Substitutions in a Minibinder Against ParE

The target was the bacterial plasmid stabilization protein ParE, the toxin of a toxin-antitoxin pair.

Target sequence: MAGNDAPSPATFLLTRNAALDLRRIHARSRREWGDDVADRYLADLYATMADAAVNPEKGRLRQHRSTPFLMVSARQHYVIYDLVPEGIAVLTVQHQVRDIETLIAELTPAFHAEVERLKRKA

Starting binder, 77 residues: EKAFVFRFSKEDYEVLKSGKNKSLFAAILKFTSIAAELSEDDEELDEEFQEAQSDLEKQLSENNGTLSEDFKLEIYE

Predicted starting complex, target first:
């Protein structure tokens, strides 16, 4: 009976779009701060994603066109994600000064298709 | 198209969260960044991808006793 509380391995999925966002963030960070600082910055972003996968309900719930998504702060960026059975799917990573709702509105059709595909495989 | 799957235990999470293994994180970032850009016709990127994959496998091997058998980084299509 107590064994039912044992944690499963956690999972975070990076969509291709989120991986490209991270590449762009890393390239800019290397230009501004050099390799060592940029690598640390991206390691912090990955750590935040792992934390969200373990504690997915800690994200701030937002809504776009009746579709909910979750958002957490990571350094000077937001990690925007949705839930999947074993954790989260990271949809995009955006600087905190961006108009997130406008960006999500523009990307929602692609995110929906990608997330549904990932949910079926996960 | 592609998705990158990080699967890890709570113990692995604590290693990942610490940020102490900078070489492992750099290898993970390099691998995912190059794989996200990869196309069938880019031979130069293919070479970078194979180097990134080799570097990641090396870092995972060197950190085998630090990360559990549940840790995985895979590419799904």
């Amino acid at each position: 009976m107590a064994g039912n509380d044992a944690p499963s391995p956690a999972t975070f999925l990076l969509t291709r779009n989120a991986a490209l966002d991270l590449r762009r963030i890393h390239a800019r960070s290397r230009r501004e701060w050099g390799d060592d600082v940029a690598d640390r910055y991206l390691a912090d972003l990955y750590a935040t994603m792992a934390d969200a996968a373990v504690n997915p309900e800690k994200g701030r719930l937002r809504q776009h066109r009746s579709t909910p998504f979750l958002m957490v702060s990571a350094r000077q960026h937001y990690v925007i994600y949705d839930l999947v059975p074993e954790g989260i799917a990271v949809l995009t990573v955006q600087h905190q000064v961006r108009d997130i709702e406008t960006l999500i509105a523009e990307l929602t059709p692609a995110f929906h298709a990608e997330v549904e595909r990932l949910k079926r495989k996960a | 198209e592609k998705a990158f799957v990080f699967r890890f235990s709570k113990e692995d999470y604590e290693v990942l969260k610490s940020g102490k293994n900078k070489s492992l994180f750099a290898a993970i970032l390099k691998f995912t960044s190059i794989a996200a850009e990869l196309s069938e016709d880019d031979e130069e990127l293919d070479e970078e991808f194979q180097e990134a994959q080799s570097d990641l496998e090396k870092q995972l091997s060197e950190n085998n006793g630090t990360l559990s058998e549940d840790f995985k980084l895979e590419i799904y299509e």

The site on ParE comprised a strand, from Ala10 to Thr15, and a helical surface that included Leu20, Arg23, Tyr46 and Ala50. The binder paired its first strand with ParE's and laid two helices across that surface. None of these binders was made or assayed; every structure and outcome was computed.

Each mutant was compared with the parent, the best design up to that point. Substituted residues always belong to the binder, and their contact partners to ParE.

1. When isoleucine in place of Phe4 was introduced into the starting design, predicted binding held about steady. This strand position kept its backbone hydrogen bond with ParE's Leu14 but stopped packing against Leu14 and Ala19. New contacts elsewhere, including one between the binder's Ala36 and ParE's Ala19, may have compensated. The parent stayed.

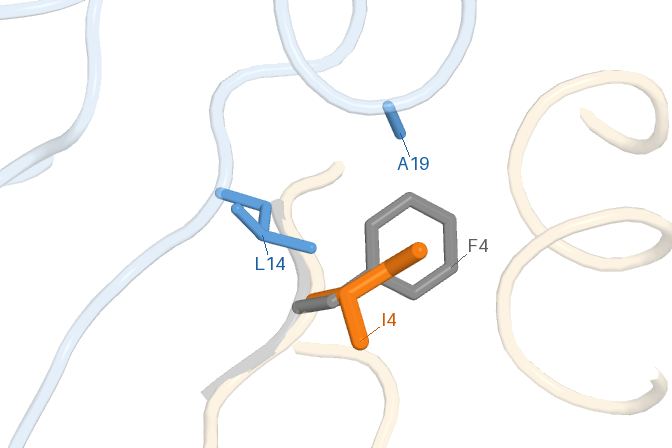
Isoleucine in place of Phe4 beside ParE's Leu14 and Ala19, with the old side chain gray, the new one orange and target residues blue. Dashes in these pictures mark polar contacts in a single prediction; some don't hold up in repeat predictions, and the text doesn't count them.

2. Leucine in place of Phe8 brought a large loss in predicted complex formation. The phenylalanine had hydrogen-bonded through its backbone to ParE's Ala10 and packed against Ala10, Thr11, Phe12 and Ala50. The mutant could not be placed reliably on the target, suggesting that a smaller, nonaromatic side chain filled this spot poorly.

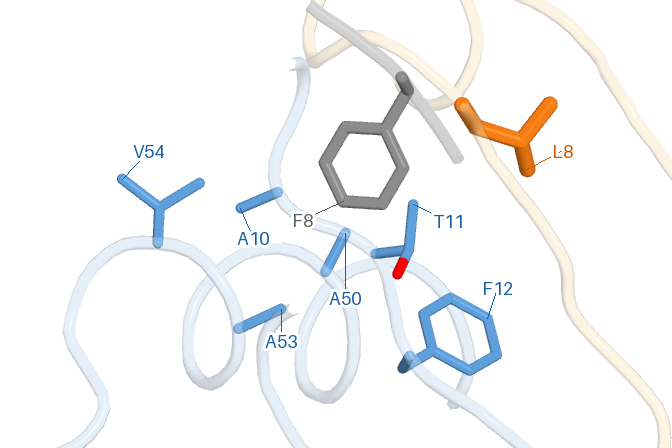
Leucine in place of Phe8, with ParE's Ala10, Thr11, Phe12, Ala50, Ala53 and Val54.

3. With aspartate in place of Phe4, isoleucine in place of Val5 and methionine in place of Phe6, the binder was expected to bind far less tightly. The original strand residues had covered ParE's Phe12, Leu13, Leu14, Ala19 and Tyr46, and no dependable complex emerged without them. Putting a charge on this nonpolar patch and removing two rings were plausible costs, but the substitutions could not be judged separately.

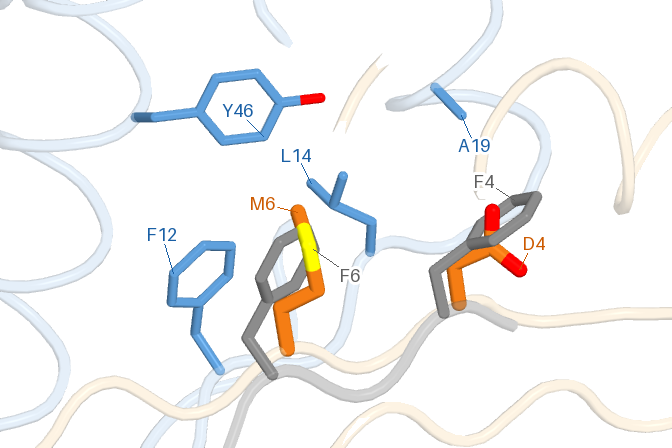
Methionine in place of Phe6 and aspartate in place of Phe4, overlaid on the parent's pose with ParE's Phe12, Leu14, Ala19 and Tyr46.

4. When aspartate in place of Glu1, phenylalanine in place of Leu29 and threonine in place of Asp70 were introduced, predicted binding changed little. On the second helix, Phe29 added ParE's Leu22 and Arg23 to the leucine's partners, His26 and Leu42. In the loops, Asp1 made a backbone hydrogen bond to Arg117 and Thr70 reached Pro9, while the binder's Glu77 lost its bond to Lys121. The added contacts gave no clear advantage, and the parent was retained.

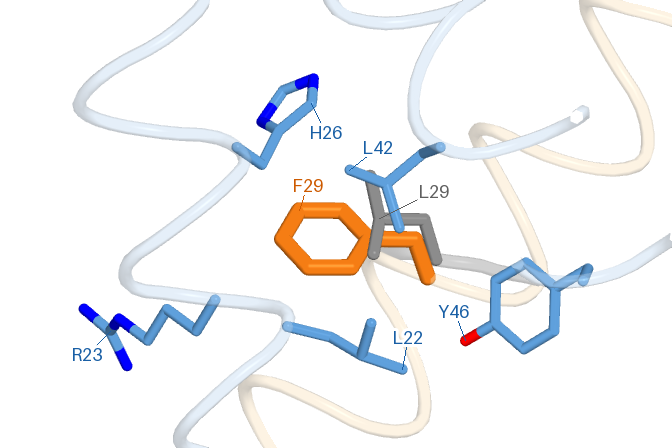
Phenylalanine in place of Leu29, with ParE's Leu22, Arg23, His26, Leu42 and Tyr46.

5. Isoleucine in place of Tyr13, methionine in place of Phe25 and valine in place of Tyr76 together gave a gain in predicted complex formation. On the first helix, Ile13 packed against ParE's Ala47 and Ala50, giving up the tyrosine's contacts with Asp51 and Val54. On the second, Met25 kept Ala43 and Tyr46 and added Leu42. Val76 lost contact with Lys121, and the binder's Arg7 lost a salt bridge to Glu86. Aliphatic side chains may have fitted the alanine-rich surface better, though none could be credited alone. This mutant became the parent.

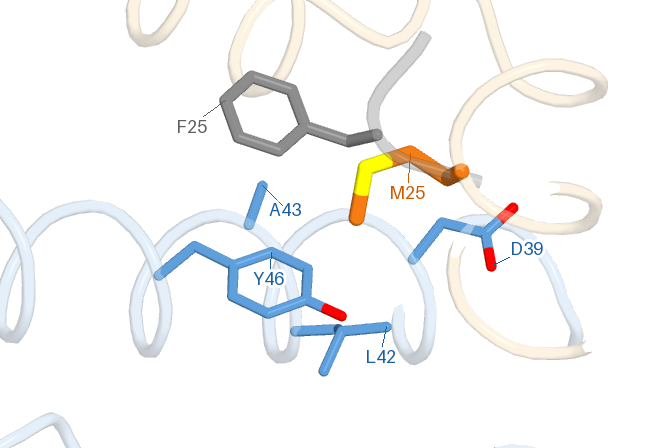
Methionine in place of Phe25, with ParE's Asp39, Leu42, Ala43 and Tyr46.

6. With serine in place of Lys2, the binder was expected to bind much less tightly. The lysine, in the loop before the first strand, had shared a backbone hydrogen bond with ParE's Arg16, which serine only grazed. Since that bond used no side-chain atoms, lysine perhaps helped indirectly by favoring an extended backbone.

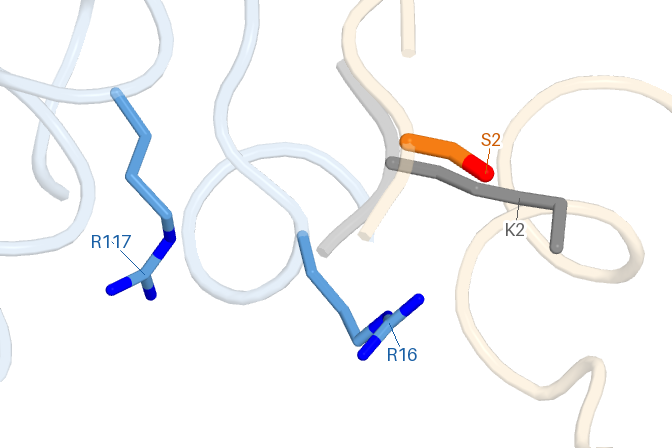
Serine in place of Lys2, with ParE's Arg16 and Arg117.

7. When leucine in place of Phe8 was introduced into the current parent, predicted binding declined sharply. The backbone bond to ParE's Ala10 survived, but packing against Phe12 disappeared, and contacts shifted along the second helix. Strand pairing apparently could not make up for the missing ring.

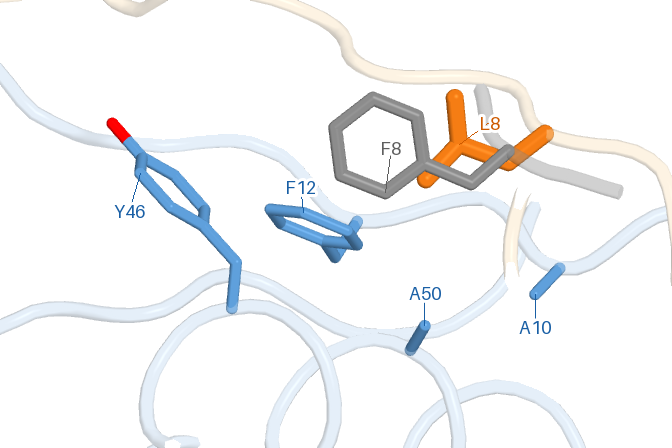
Leucine in place of Phe8, with ParE's Ala10, Phe12, Tyr46 and Ala50.

8. Proline in place of Lys10 produced a loss in predicted complex formation. Neither residue, on the first helix, touched ParE consistently, although the binder's distant Ala3 lost contact with Leu118. Proline may have constrained the backbone unfavorably; the contacts offered little explanation.

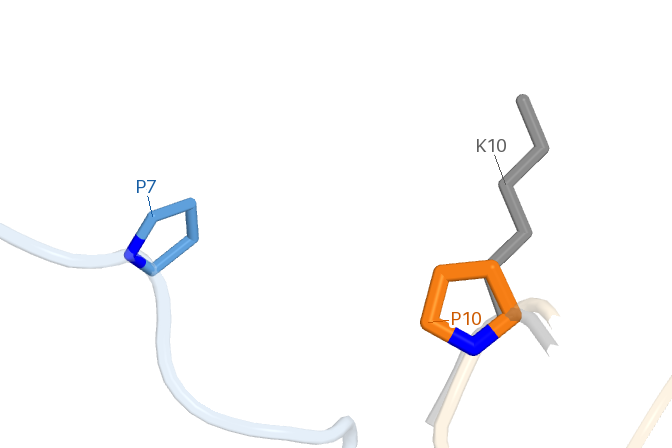
Proline in place of Lys10, with ParE's Pro7.

9. With glutamate in place of Phe8, the binder was expected to bind far more weakly. No credible bound arrangement was found. The ring had rested on ParE's Phe12, where a carboxylate would presumably shed water without finding a compensating partner.

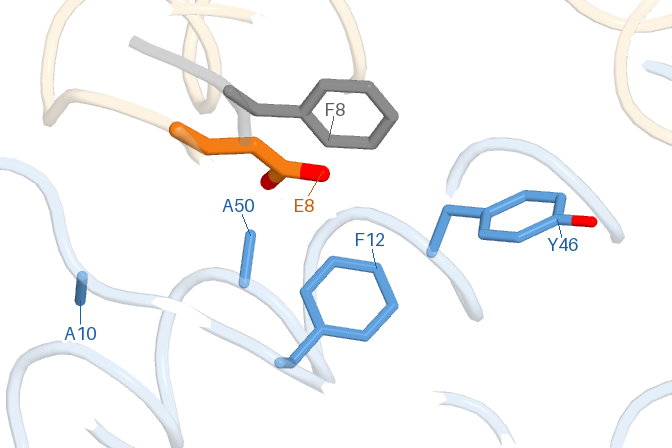
Glutamate in place of Phe8, with ParE's Ala10, Phe12, Tyr46 and Ala50.

10. When arginine in place of Phe8 was introduced, predicted binding fell steeply, and the binder's placement was again uncertain. Neither charge nor the nonpolar leucine had stood in for phenylalanine, which pointed to a need for a large, flat, hydrophobic group against ParE's Phe12.

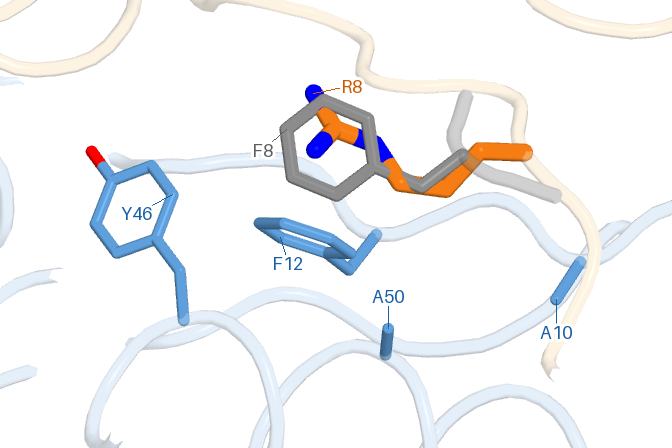
Arginine in place of Phe8, with ParE's Ala10, Phe12, Tyr46 and Ala50.

11. Isoleucine in place of Arg7, arginine in place of Ala36 and methionine in place of Glu77 caused a major loss in predicted complex formation, leaving no trustworthy model. In the parent, Arg7 had touched ParE's Pro9, Ala36 had packed against Leu20 with a backbone bond to Arg16, and Glu77 had made backbone bonds to Arg117 and Lys121. A bulky cation at position 36, near ParE's arginines, was a plausible but unisolated cause.

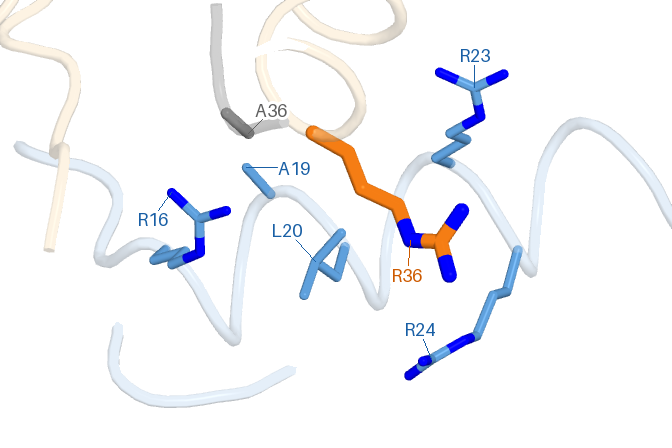
Arginine in place of Ala36, with ParE's Arg16, Ala19, Leu20, Arg23 and Arg24.

12. With serine in place of Lys2, asparagine in place of Leu29 and aspartate in place of Glu37, the binder was expected to bind much less tightly. Ser2 again lost the bond to ParE's Arg16. Asn29 traded packing against Arg23 for a hydrogen bond to Asp39, while Asp37 kept the salt bridge to Arg23 and gained a backbone bond to Arg16 but left Leu20. Serine alone had been very costly in the models, so the other two substitutions could not be blamed with confidence.

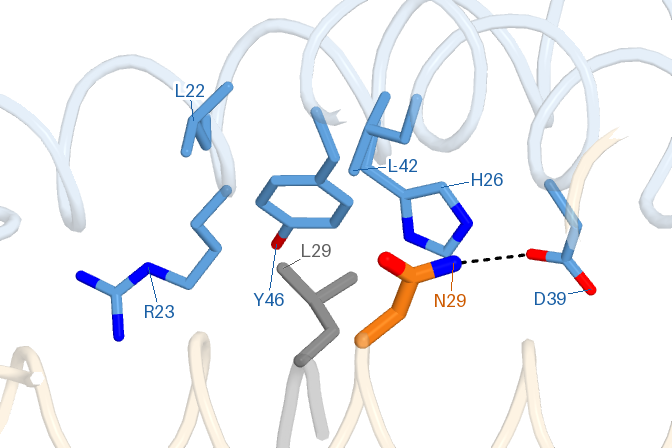
Asparagine in place of Leu29, with ParE's Leu22, Arg23, His26, Asp39, Leu42 and Tyr46.

13. When tryptophan in place of Ser33 was introduced, predicted binding declined. Serine, on the second helix, had touched only ParE's Arg23, and the indole also reached Leu22 and His26. Meanwhile, the binder's Leu29 replaced Ile28 against Tyr46, suggesting that the extra bulk shifted the helix.

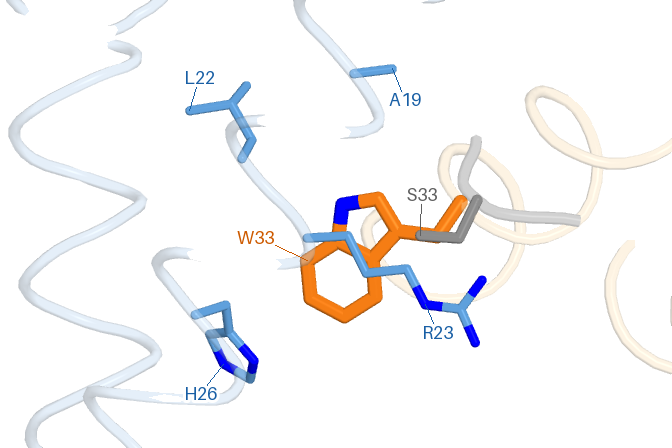
Tryptophan in place of Ser33, with ParE's Ala19, Leu22, Arg23 and His26.

14. Tyrosine in place of Phe6 led to a large loss in predicted complex formation. It kept the backbone bond to ParE's Phe12 and the packing against Phe12, Leu14 and Tyr46, so the contacts did not explain the result. One possibility was that the added hydroxyl lay in nonpolar surroundings without a hydrogen-bonding partner.

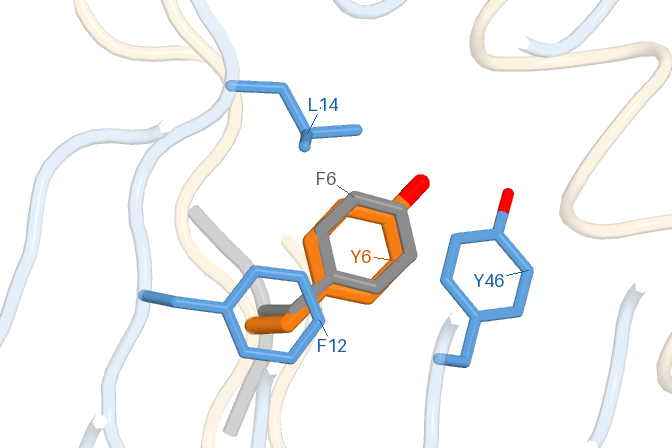
Tyrosine in place of Phe6, with ParE's Phe12, Leu14 and Tyr46.

15. With arginine in place of Ile28, the binder was expected to bind far less tightly, and no convincing complex was obtained. Isoleucine had packed from the second helix against ParE's Tyr46. A long, charged side chain probably disturbed that hydrophobic contact or the binder's own packing.

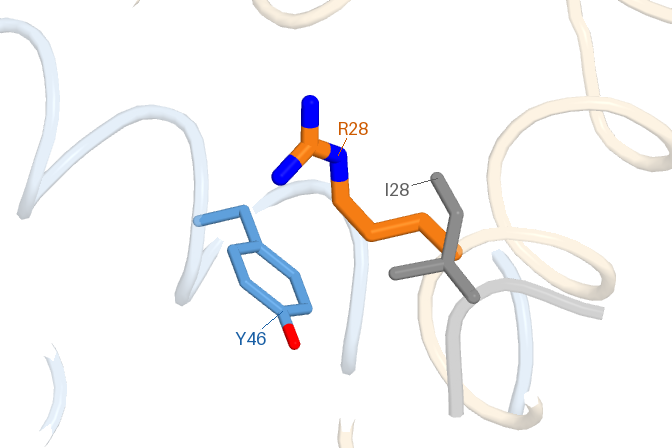
Arginine in place of Ile28, with ParE's Tyr46.

16. When serine in place of Lys2, serine in place of Arg7 and alanine in place of Ser23 were introduced, predicted binding declined. Ser2 lacked the bond to ParE's Arg16, Ser7 only brushed the Pro9 that arginine had packed against, and position 23 remained without a steady contact. The drop was smaller than with Ser2 alone, hinting that one or both of the other substitutions offset it.

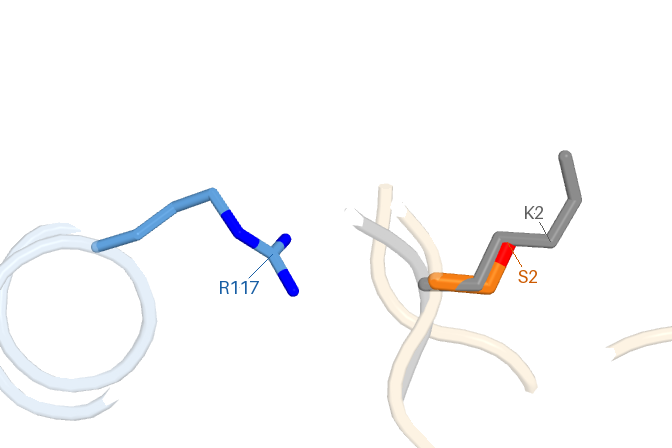
Serine in place of Lys2, with ParE's Arg117.

17. Threonine in place of Arg7 yielded a large gain in predicted complex formation. Both residues packed against ParE's Pro9, but the binder's Phe8 now reached Val54, and Ile13 reached Asp51 and Val54. Threonine favors strand geometry and may have seated these nearby side chains more closely. The substitution was carried forward.

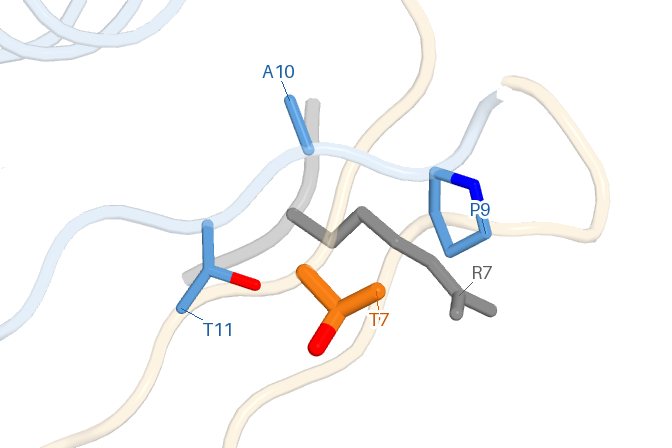
Threonine in place of Arg7, with ParE's Pro9, Ala10 and Thr11.

The best design overall carried Thr7, Ile13, Met25 and Val76. Its interface was modelled with confidence, and it was predicted to bind far better than the starting design.

Final binder: EKAFVFTFSKEDIEVLKSGKNKSLMAAILKFTSIAAELSEDDEELDEEFQEAQSDLEKQLSENNGTLSEDFKLEIVE

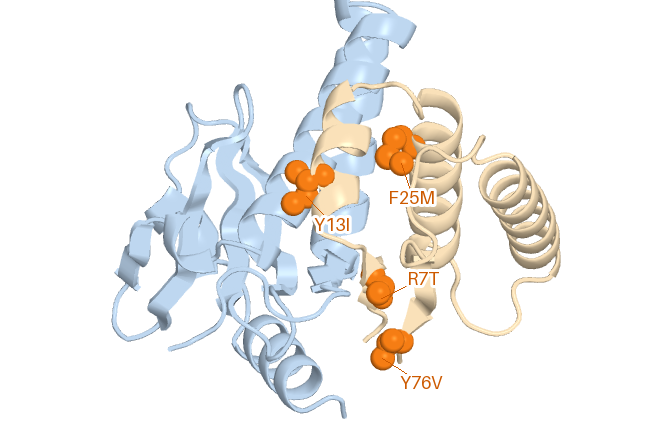
The final complex, with ParE pale blue, the binder pale orange and side chains that differ from the start as orange spheres.

The predictions favored a binder strand paired with ParE's Ala10, Phe12 and Leu14, with lysine at position 2 and threonine at 7. Phenylalanines at 6 and 8 anchored it against ParE's Phe12, whereas position 4 tolerated isoleucine. On the binder's helices, the favored set was nonpolar: Ile13 against ParE's Ala50 and Val54, Met25 against Ala43 and Tyr46, and Leu29 against His26 and Leu42, with Ile28 retained. Small residues at 33 and 36 and glutamate at 37 faced ParE's Leu20 and Arg23.

The models argued against charge at binder positions 8 and 28, leucine at 8, tyrosine at 6, serine at 2, proline at 10 and tryptophan at 33. They favored a close hydrophobic fit beside the paired strands over simply adding bulk or contacts.